# Edits to a minibinder against KdsC

The target is the bacterial 3-deoxy-D-manno-octulosonate 8-phosphate phosphatase KdsC.

Target sequence: MSNYKVKLSKIKAFAFDVDGVFTDSTVIVTESGDLLRSHNAKDGYAVRMAILNNFPVAIITGGTSESIIKRFAPLGVEDIYLKSHKKMPDFMKFCSKHNLKPEEVLFMGDDIPDIGILKNCGLATCPADAVNEVKEVSEYVSLFNGGRGCVRDVIEQTLKIQGKWSANPEAYSG

Starting design: MSERERYRNLSPEEQREYRELFQSMRRMAYRLHENGEIDREELEELLEYIRNRARRIGIVDDRR

A model of the two together, with the target as the first chain:
Amino acid sequence: MSNYKVKLSKIKAFAFDVDGVFTDSTVIVTESGDLLRSHNAKDGYAVRMAILNNFPVAIITGGTSESIIKRFAPLGVEDIYLKSHKKMPDFMKFCSKHNLKPEEVLFMGDDIPDIGILKNCGLATCPADAVNEVKEVSEYVSLFNGGRGCVRDVIEQTLKIQGKWSANPEAYSG
Amino acid sequence: MSERERYRNLSPEEQREYRELFQSMRRMAYRLHENGEIDREELEELLEYIRNRARRIGIVDDRR
Repeated sequence: MSNYKVKLSKIKAFAFDVDGVFTDSTVIVTESGDLLRSHNAKDGYAVRMAILNNFPVAIITGGTSESIIKRFAPLGVEDIYLKSHKKMPDFMKFCSKHNLKPEEVLFMGDDIPDIGILKNCGLATCPADAVNEVKEVSEYVSLFNGGRGCVRDVIEQTLKIQGKWSANPEAYSG
Repeated sequence: MSERERYRNLSPEEQREYRELFQSMRRMAYRLHENGEIDREELEELLEYIRNRARRIGIVDDRR
């Protein structure tokens, strides 16, 4: 078993950036200044499965849009850190709130602001199109690009290794 | 059941693991400050957050 898969068996929580992870880093800017994002439904299913299996999930983003809350709160995500200009303190608050060691958290990030958490979390991961500096510190690089299923990739592998991925996904849609 | 009741019902080893967890979080907060990743005001805010979580669970604050 590869080193990162051994670490997956020990993961108790997840934390994710939004842009470039749940999204492909594109943002539509309206004339009124709204920032529109496109999210992947497969990632949403995986996040819901993690929550239903009692894995806390944190969203840690420099983004400010209320739509981020509207995307993640219905999935059961309670830990949404908007306007996170320095992400490491918010990561530490998440760990403290849930009584987690940093090494029990899988984090996925894609860009320079994510490197602090990537160096301090339990399993550092990134999408296939992450910047080179992030890939260099990542223990697992997903085959999927940001917004194209990289979040589901890591959640699904974690839950499968721990025997918690349902054969009937609709039993957990709730 | 409150968080305090859950903590009191843990084994002595589990309680020790919680205390060690919170001590390790404090050490990391200081390290972030020493490395220049957060300033003193941010450090104090983070330490207070960690302390409040520990108090809510019922872990004894040994700074007194």

All structures and changes in binding described here are computed, and none is measured.

## Around target M92

Round 1 combines the binder edits E37Q, E42D and L46M, and is predicted to perform far worse than the starting design. In helix 3, D42 keeps the salt bridge to target K86, while M46 keeps target M92 and adds P89. Loop residue Q37 grazes target G116 and N120 instead of K86. Binder D39 gains a salt bridge and L21 loses target L100, but these shifts do not explain so large a drop.

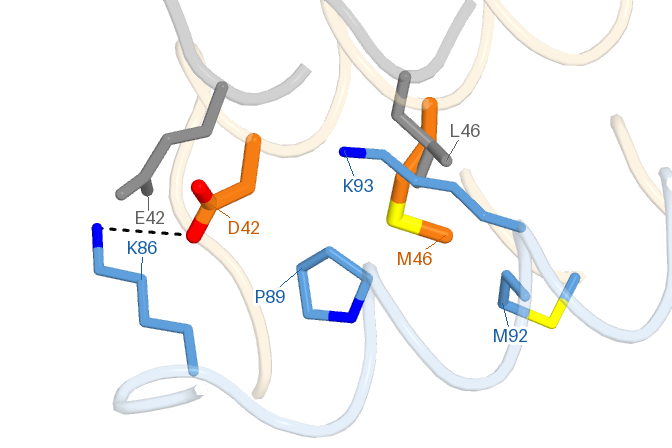
L46M and E42D beside target K86, P89, M92 and K93, with old side chains gray, new ones orange and target residues blue. In every panel, a dashed line is a polar contact in that particular model; some don't hold up in repeat predictions, and the text doesn't count them.

Round 2 makes M25H in helix 2, and the modelled variant is a stronger binder. Methionine lies against target M92, C95 and S96. Histidine gives up C95 but hydrogen-bonds to the backbone of target L100, a polar anchor that methionine cannot supply and the likely source of the gain. M25H enters the working design.

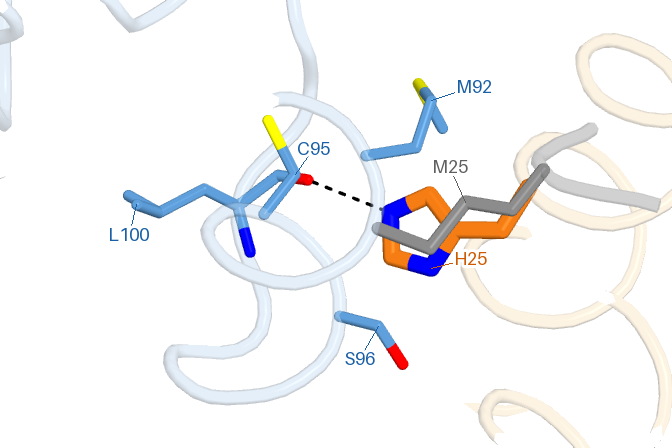
M25H with target M92, C95, S96 and L100.

## Beside target K93 and N99

Round 3 combines I38F, E42Q and Y49R, and predicted binding falls sharply. The original residues meet target P89, K86, and K93 with S96, respectively. The variant cannot be placed reliably on the target, and the three effects cannot be separated.

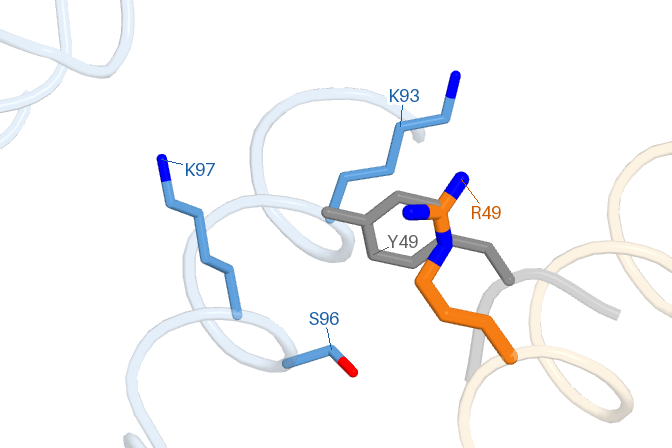
Y49R with target K93, S96 and K97.

In round 4, Y49V in helix 3 appears to impair predicted binding. Tyrosine spans target K93 and S96, whereas valine reaches only K93. The lost coverage seems to outweigh a new hydrogen bond from binder R53 to the backbone of target S96.

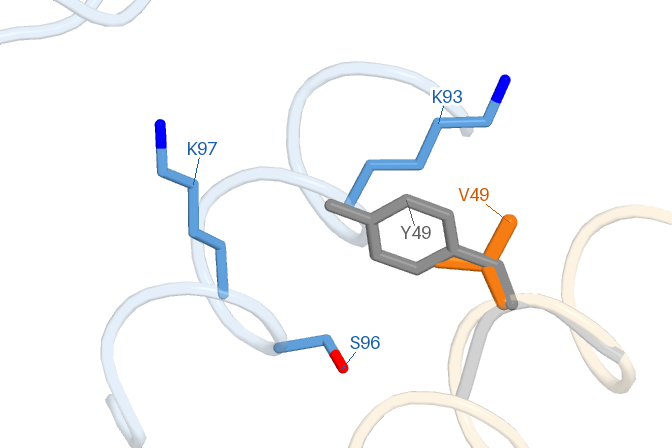
Y49V with target K93, S96 and K97.

Round 5 sets Y49Q against the working design, and its computed binding is far inferior. No dependable bound arrangement emerges. A flexible amide is probably a poor substitute for a flat ring lying along the hydrocarbon part of target K93.

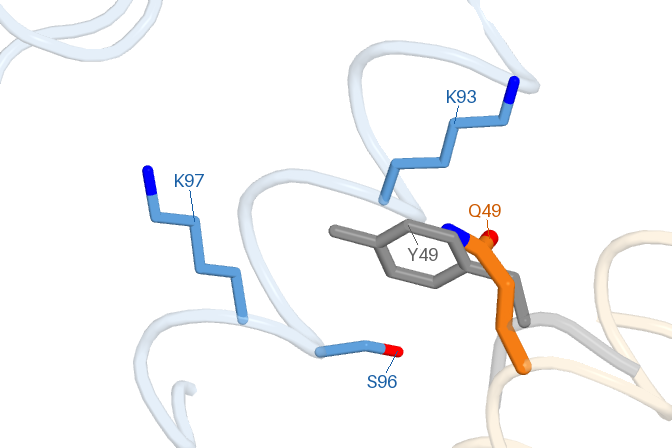
Y49Q with target K93, S96 and K97.

Round 6 makes Y18R in helix 2, which is expected to bind about as tightly as the working design. Both side chains rest against target N99, suggesting that this contact needs no aromatic ring. The edit is not retained.

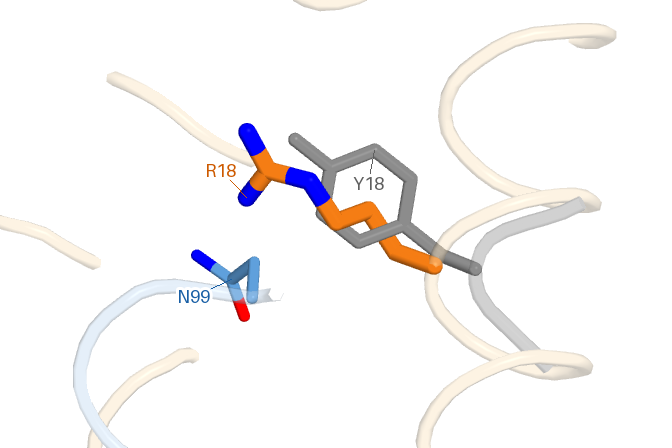
Y18R with target N99.

## Across helices 2 and 3

Round 7 combines L32E, E42D and I50A, and is predicted to perform far worse. E32 brings a charge against target M88 and M92, a nonpolar surface presumably better suited to leucine. D42 keeps its salt bridge, and A50 loses a faint contact with target S96. Despite gains elsewhere, binder H25 leaves target M92 and binder Y49 leaves target K93. No single edit can be blamed.

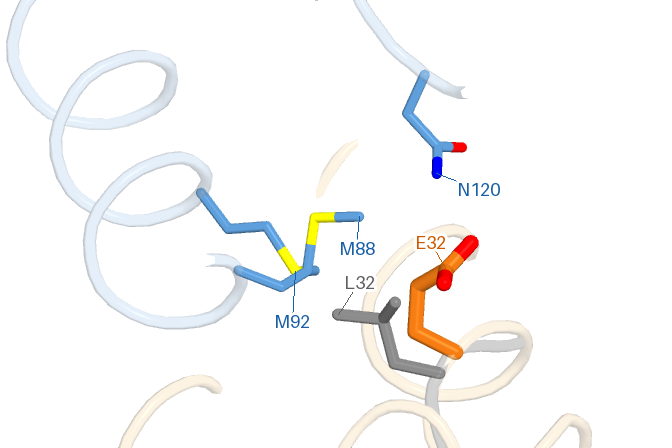
L32E with target M88, M92 and N120.

Round 8 joins L32E to I38A and E45K, giving a much weaker modelled binder. Its position on the target is uncertain. The edits alter nonpolar contacts with target M88 and P89 and reverse the charge that pairs with target K93, any of which could contribute.

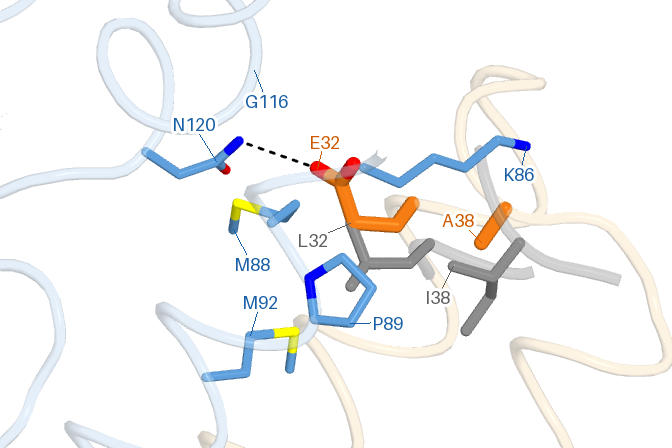
L32E and I38A with target K86, M88, P89, M92, G116 and N120.

Round 9 makes N52A in helix 3, and predicted binding is essentially unchanged. Neither residue makes lasting contact with the target, which probably explains the tolerance. The working design keeps N52.

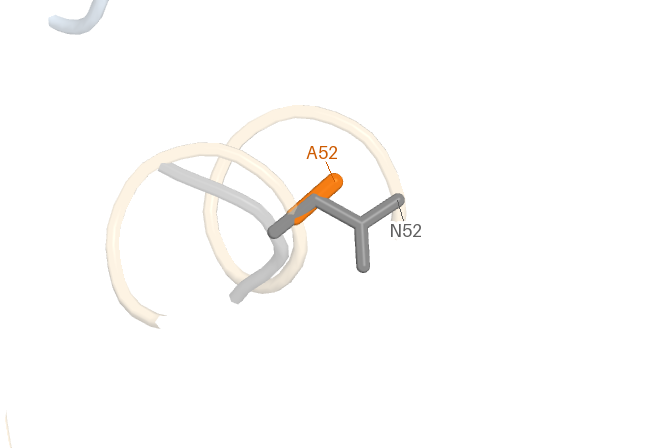
N52A, with no target residue near enough to be drawn.

In round 10, H25K, E42R and Y49F together appear to impair predicted binding severely. No reliable complex is obtained. The set replaces the histidine anchor, puts a positive charge opposite target K86 and removes the tyrosine hydroxyl, so it does not show whether phenylalanine alone would serve.

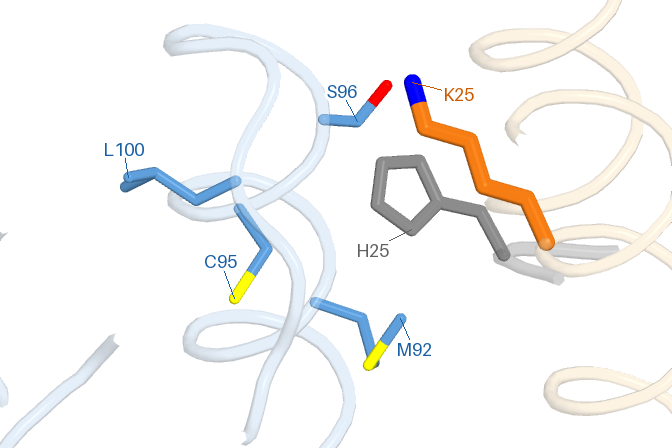
H25K, laid onto the earlier design's pose, with target M92, C95, S96 and L100.

Round 11 compares Y49N with the working design and finds its computed binding far inferior. Asparagine only brushes target K93 and S96, and binder H25 loses target M92. New contacts from binder Y18, M28 and L32 do not compensate, which again points to a need for the broad ring.

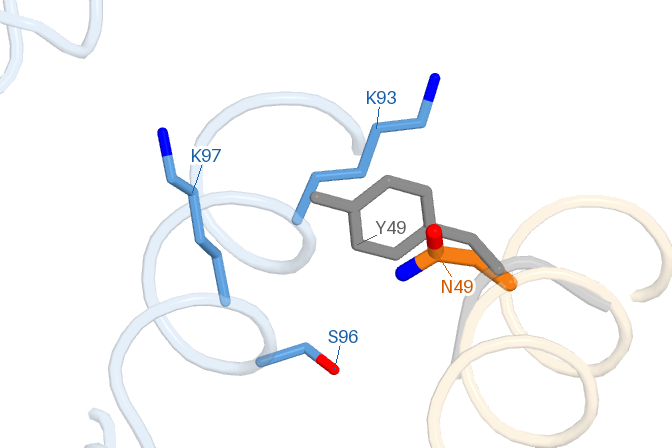
Y49N with target K93, S96 and K97.

## The loop and the faces on either side

Round 12 makes E37F in the loop, which is expected to bind about as tightly as the working design. Glutamate skims target K86 and M88, while phenylalanine settles against target G116, K119 and N120. Helix 2 gains some contacts, but binder H25 loses target M92 and binder R53 loses target S96. The changes may cancel, and the edit is not kept.

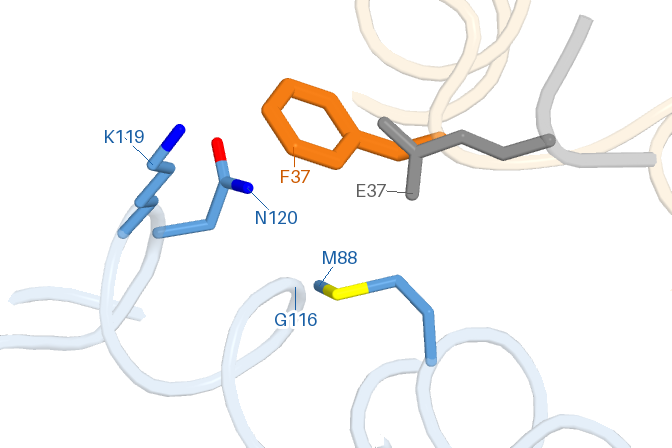
E37F with target M88, G116, K119 and N120.

Round 13 makes L46W, which is predicted to perform far worse. Leucine sits against target M92, whereas the tryptophan variant has no trustworthy placement. The indole is probably too bulky for this site.

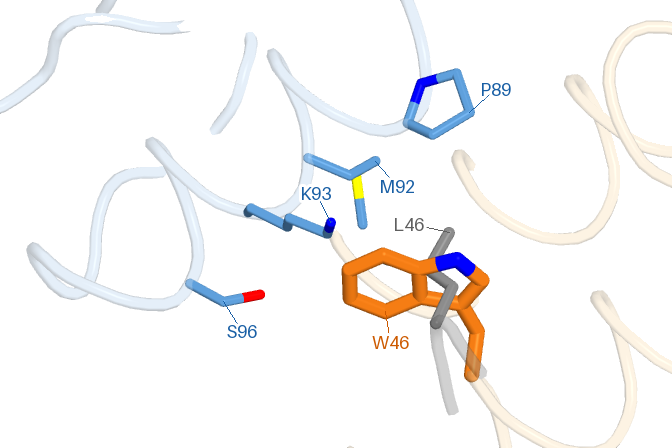
L46W with target P89, M92, K93 and S96.

Round 14 combines Y49L, R53Y and I57G in helix 3, yielding a much weaker modelled binder. L49 reaches target K93 but not S96. Y53 still meets target S96 and K97 but lacks arginine's hydrogen bond to the K97 backbone. G57 loses a marginal contact with target N99, and binder E45 loses its salt bridge. The cost may be shared among these losses.

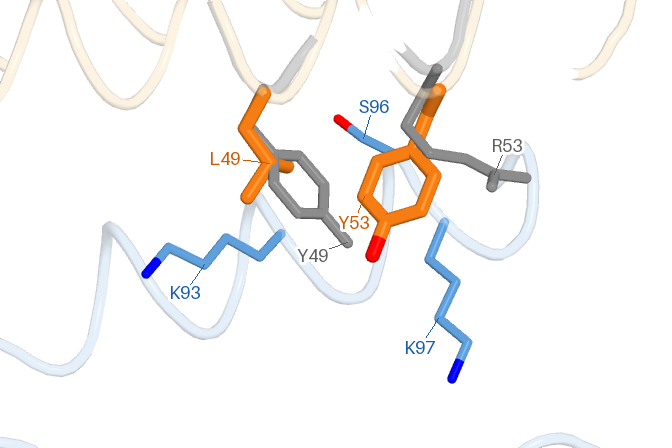
R53Y and Y49L with target K93, S96 and K97.

Round 15 makes Y18D, and predicted binding stays about level. Aspartate loses the contact with target N99, so that contact seems to contribute little. The edit is not retained.

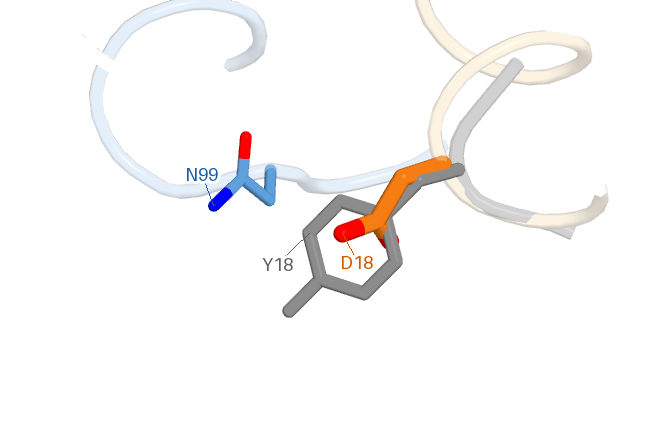
Y18D with target N99.

In round 16, Y18R, E37T and L46I together appear to improve predicted binding. R18 stays against target N99, T37 lightly meets target M88, G116 and N120, and I46 covers target P89 as well as M92. Binder M28 gains target P102, binder L32 gains target M92, and binder I38 moves from target P89 to M88. Binder H25 loses target M92, and binder E42 loses its salt bridge.

A better nonpolar fit is a plausible cause, although M46 also reaches target P89 in round 1. Y18R is neutral alone, but neither of the other edits is isolated. All three enter the working design.

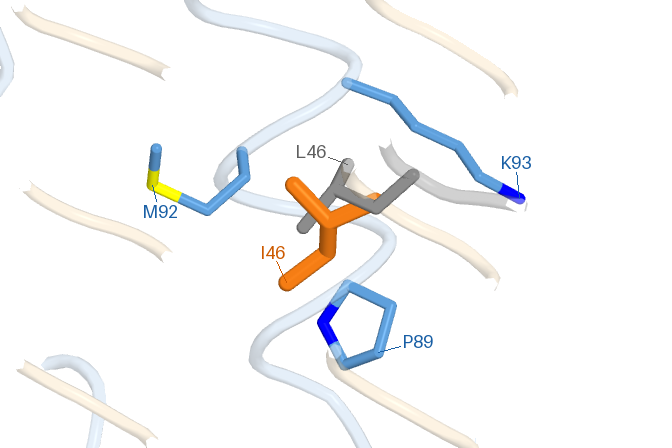
L46I with target P89, M92 and K93.

## Facing target S96

Round 17 sets H25N, M28F and R55K against the working design, and computed binding is about the same. N25 loses target S96 but preserves the hydrogen bond to the target L100 backbone, consistent with that bond being the useful feature. F28 meets target M92, P102 and N120 as methionine does, and position 55 stays clear of the target. None is carried forward.

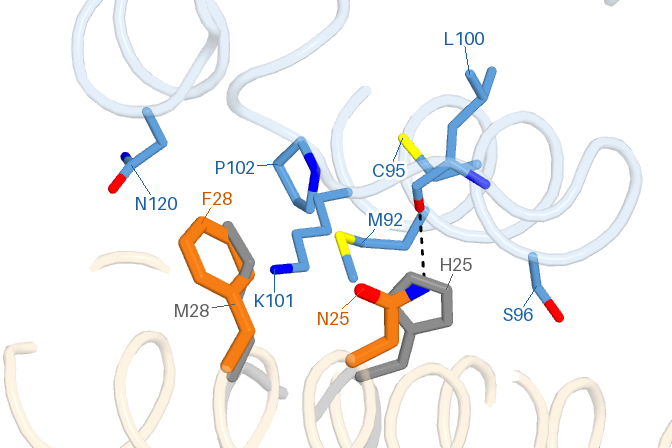
H25N and M28F with target M92, C95, S96, L100, K101, P102 and N120.

Round 18 makes Y49R alone, which is expected to bind far more weakly. Arginine gains a salt bridge to target D90 and a hydrogen bond to the target P89 backbone. However, it leaves target S96 and brings positive charge close to target K93, which loses its salt bridge with binder E45. These costs apparently dominate, and the same edit may account for much of the drop in round 3.

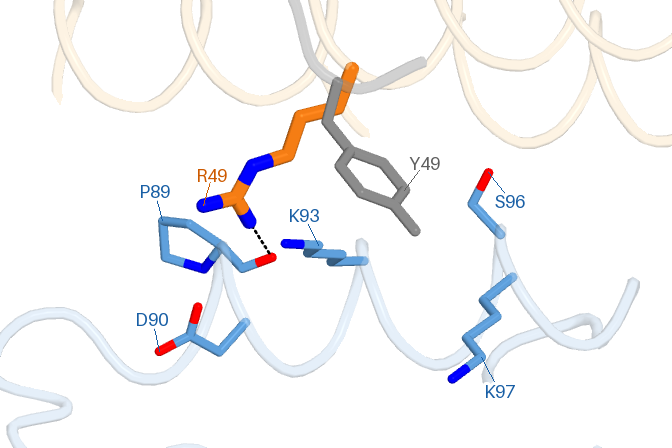
Y49R with target P89, D90, K93, S96 and K97.

Round 19 combines E42L, E45Q and R53P, and is predicted to perform far worse. The variant has no dependable placement. The edits remove the charge paired with target K93, another beside target K86, and arginine's hydrogen bonds to target S96, K97 and N99. Proline may also distort helix 3, but the effects are not separable.

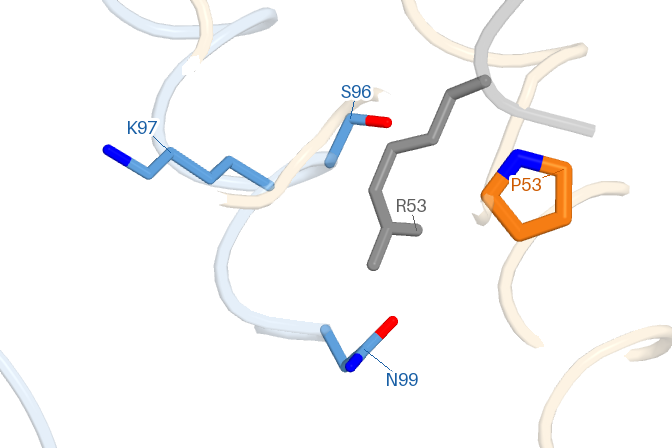
R53P, laid onto the earlier design's pose, with target S96, K97 and N99.

## The assembled interface

The best design is that of round 16, carrying Y18R, M25H, E37T and L46I. Its interface is modelled with confidence, and it is predicted to bind far better than the starting design.

Final design: MSERERYRNLSPEEQRERRELFQSHRRMAYRLHENGTIDREELEEILEYIRNRARRIGIVDDRR

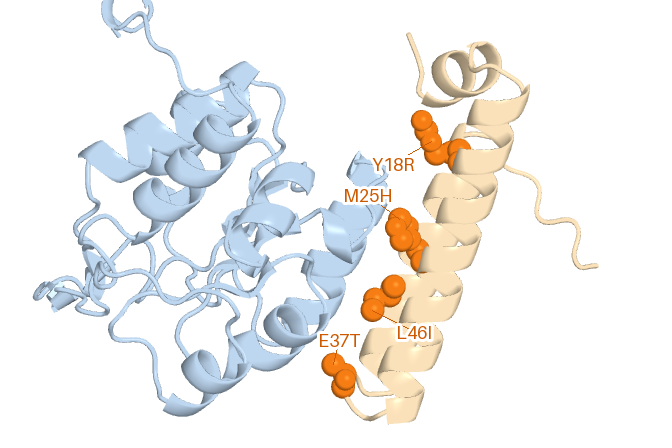
The final complex, with the target pale blue, the binder pale orange and side chains that differ from the start as orange spheres.

The predictions favor a nonpolar center with polar anchors around it. Binder M28, L32, I38 and I46 cover target M88, P89, M92 and P102, with a medium-sized aliphatic side chain preferred to tryptophan at 46. Position 25 favors a hydrogen-bond donor that reaches the target L100 backbone. Position 49 favors tyrosine across target K93 and S96, and every single replacement tried there lowers predicted binding.

At the edges, binder D39 and E45 pair with target K86 and K93, and binder R53 hydrogen-bonds to target S96, K97 and N99, although none is tested alone. Binder positions 18, 37 and 52 appear tolerant. The predictions argue against bulk at 46 and against small, flexible polar or positive side chains at 49. On the weaker evidence of combined edits, they also disfavor charge at 32, positive residues facing the target's lysines, and proline in helix 3.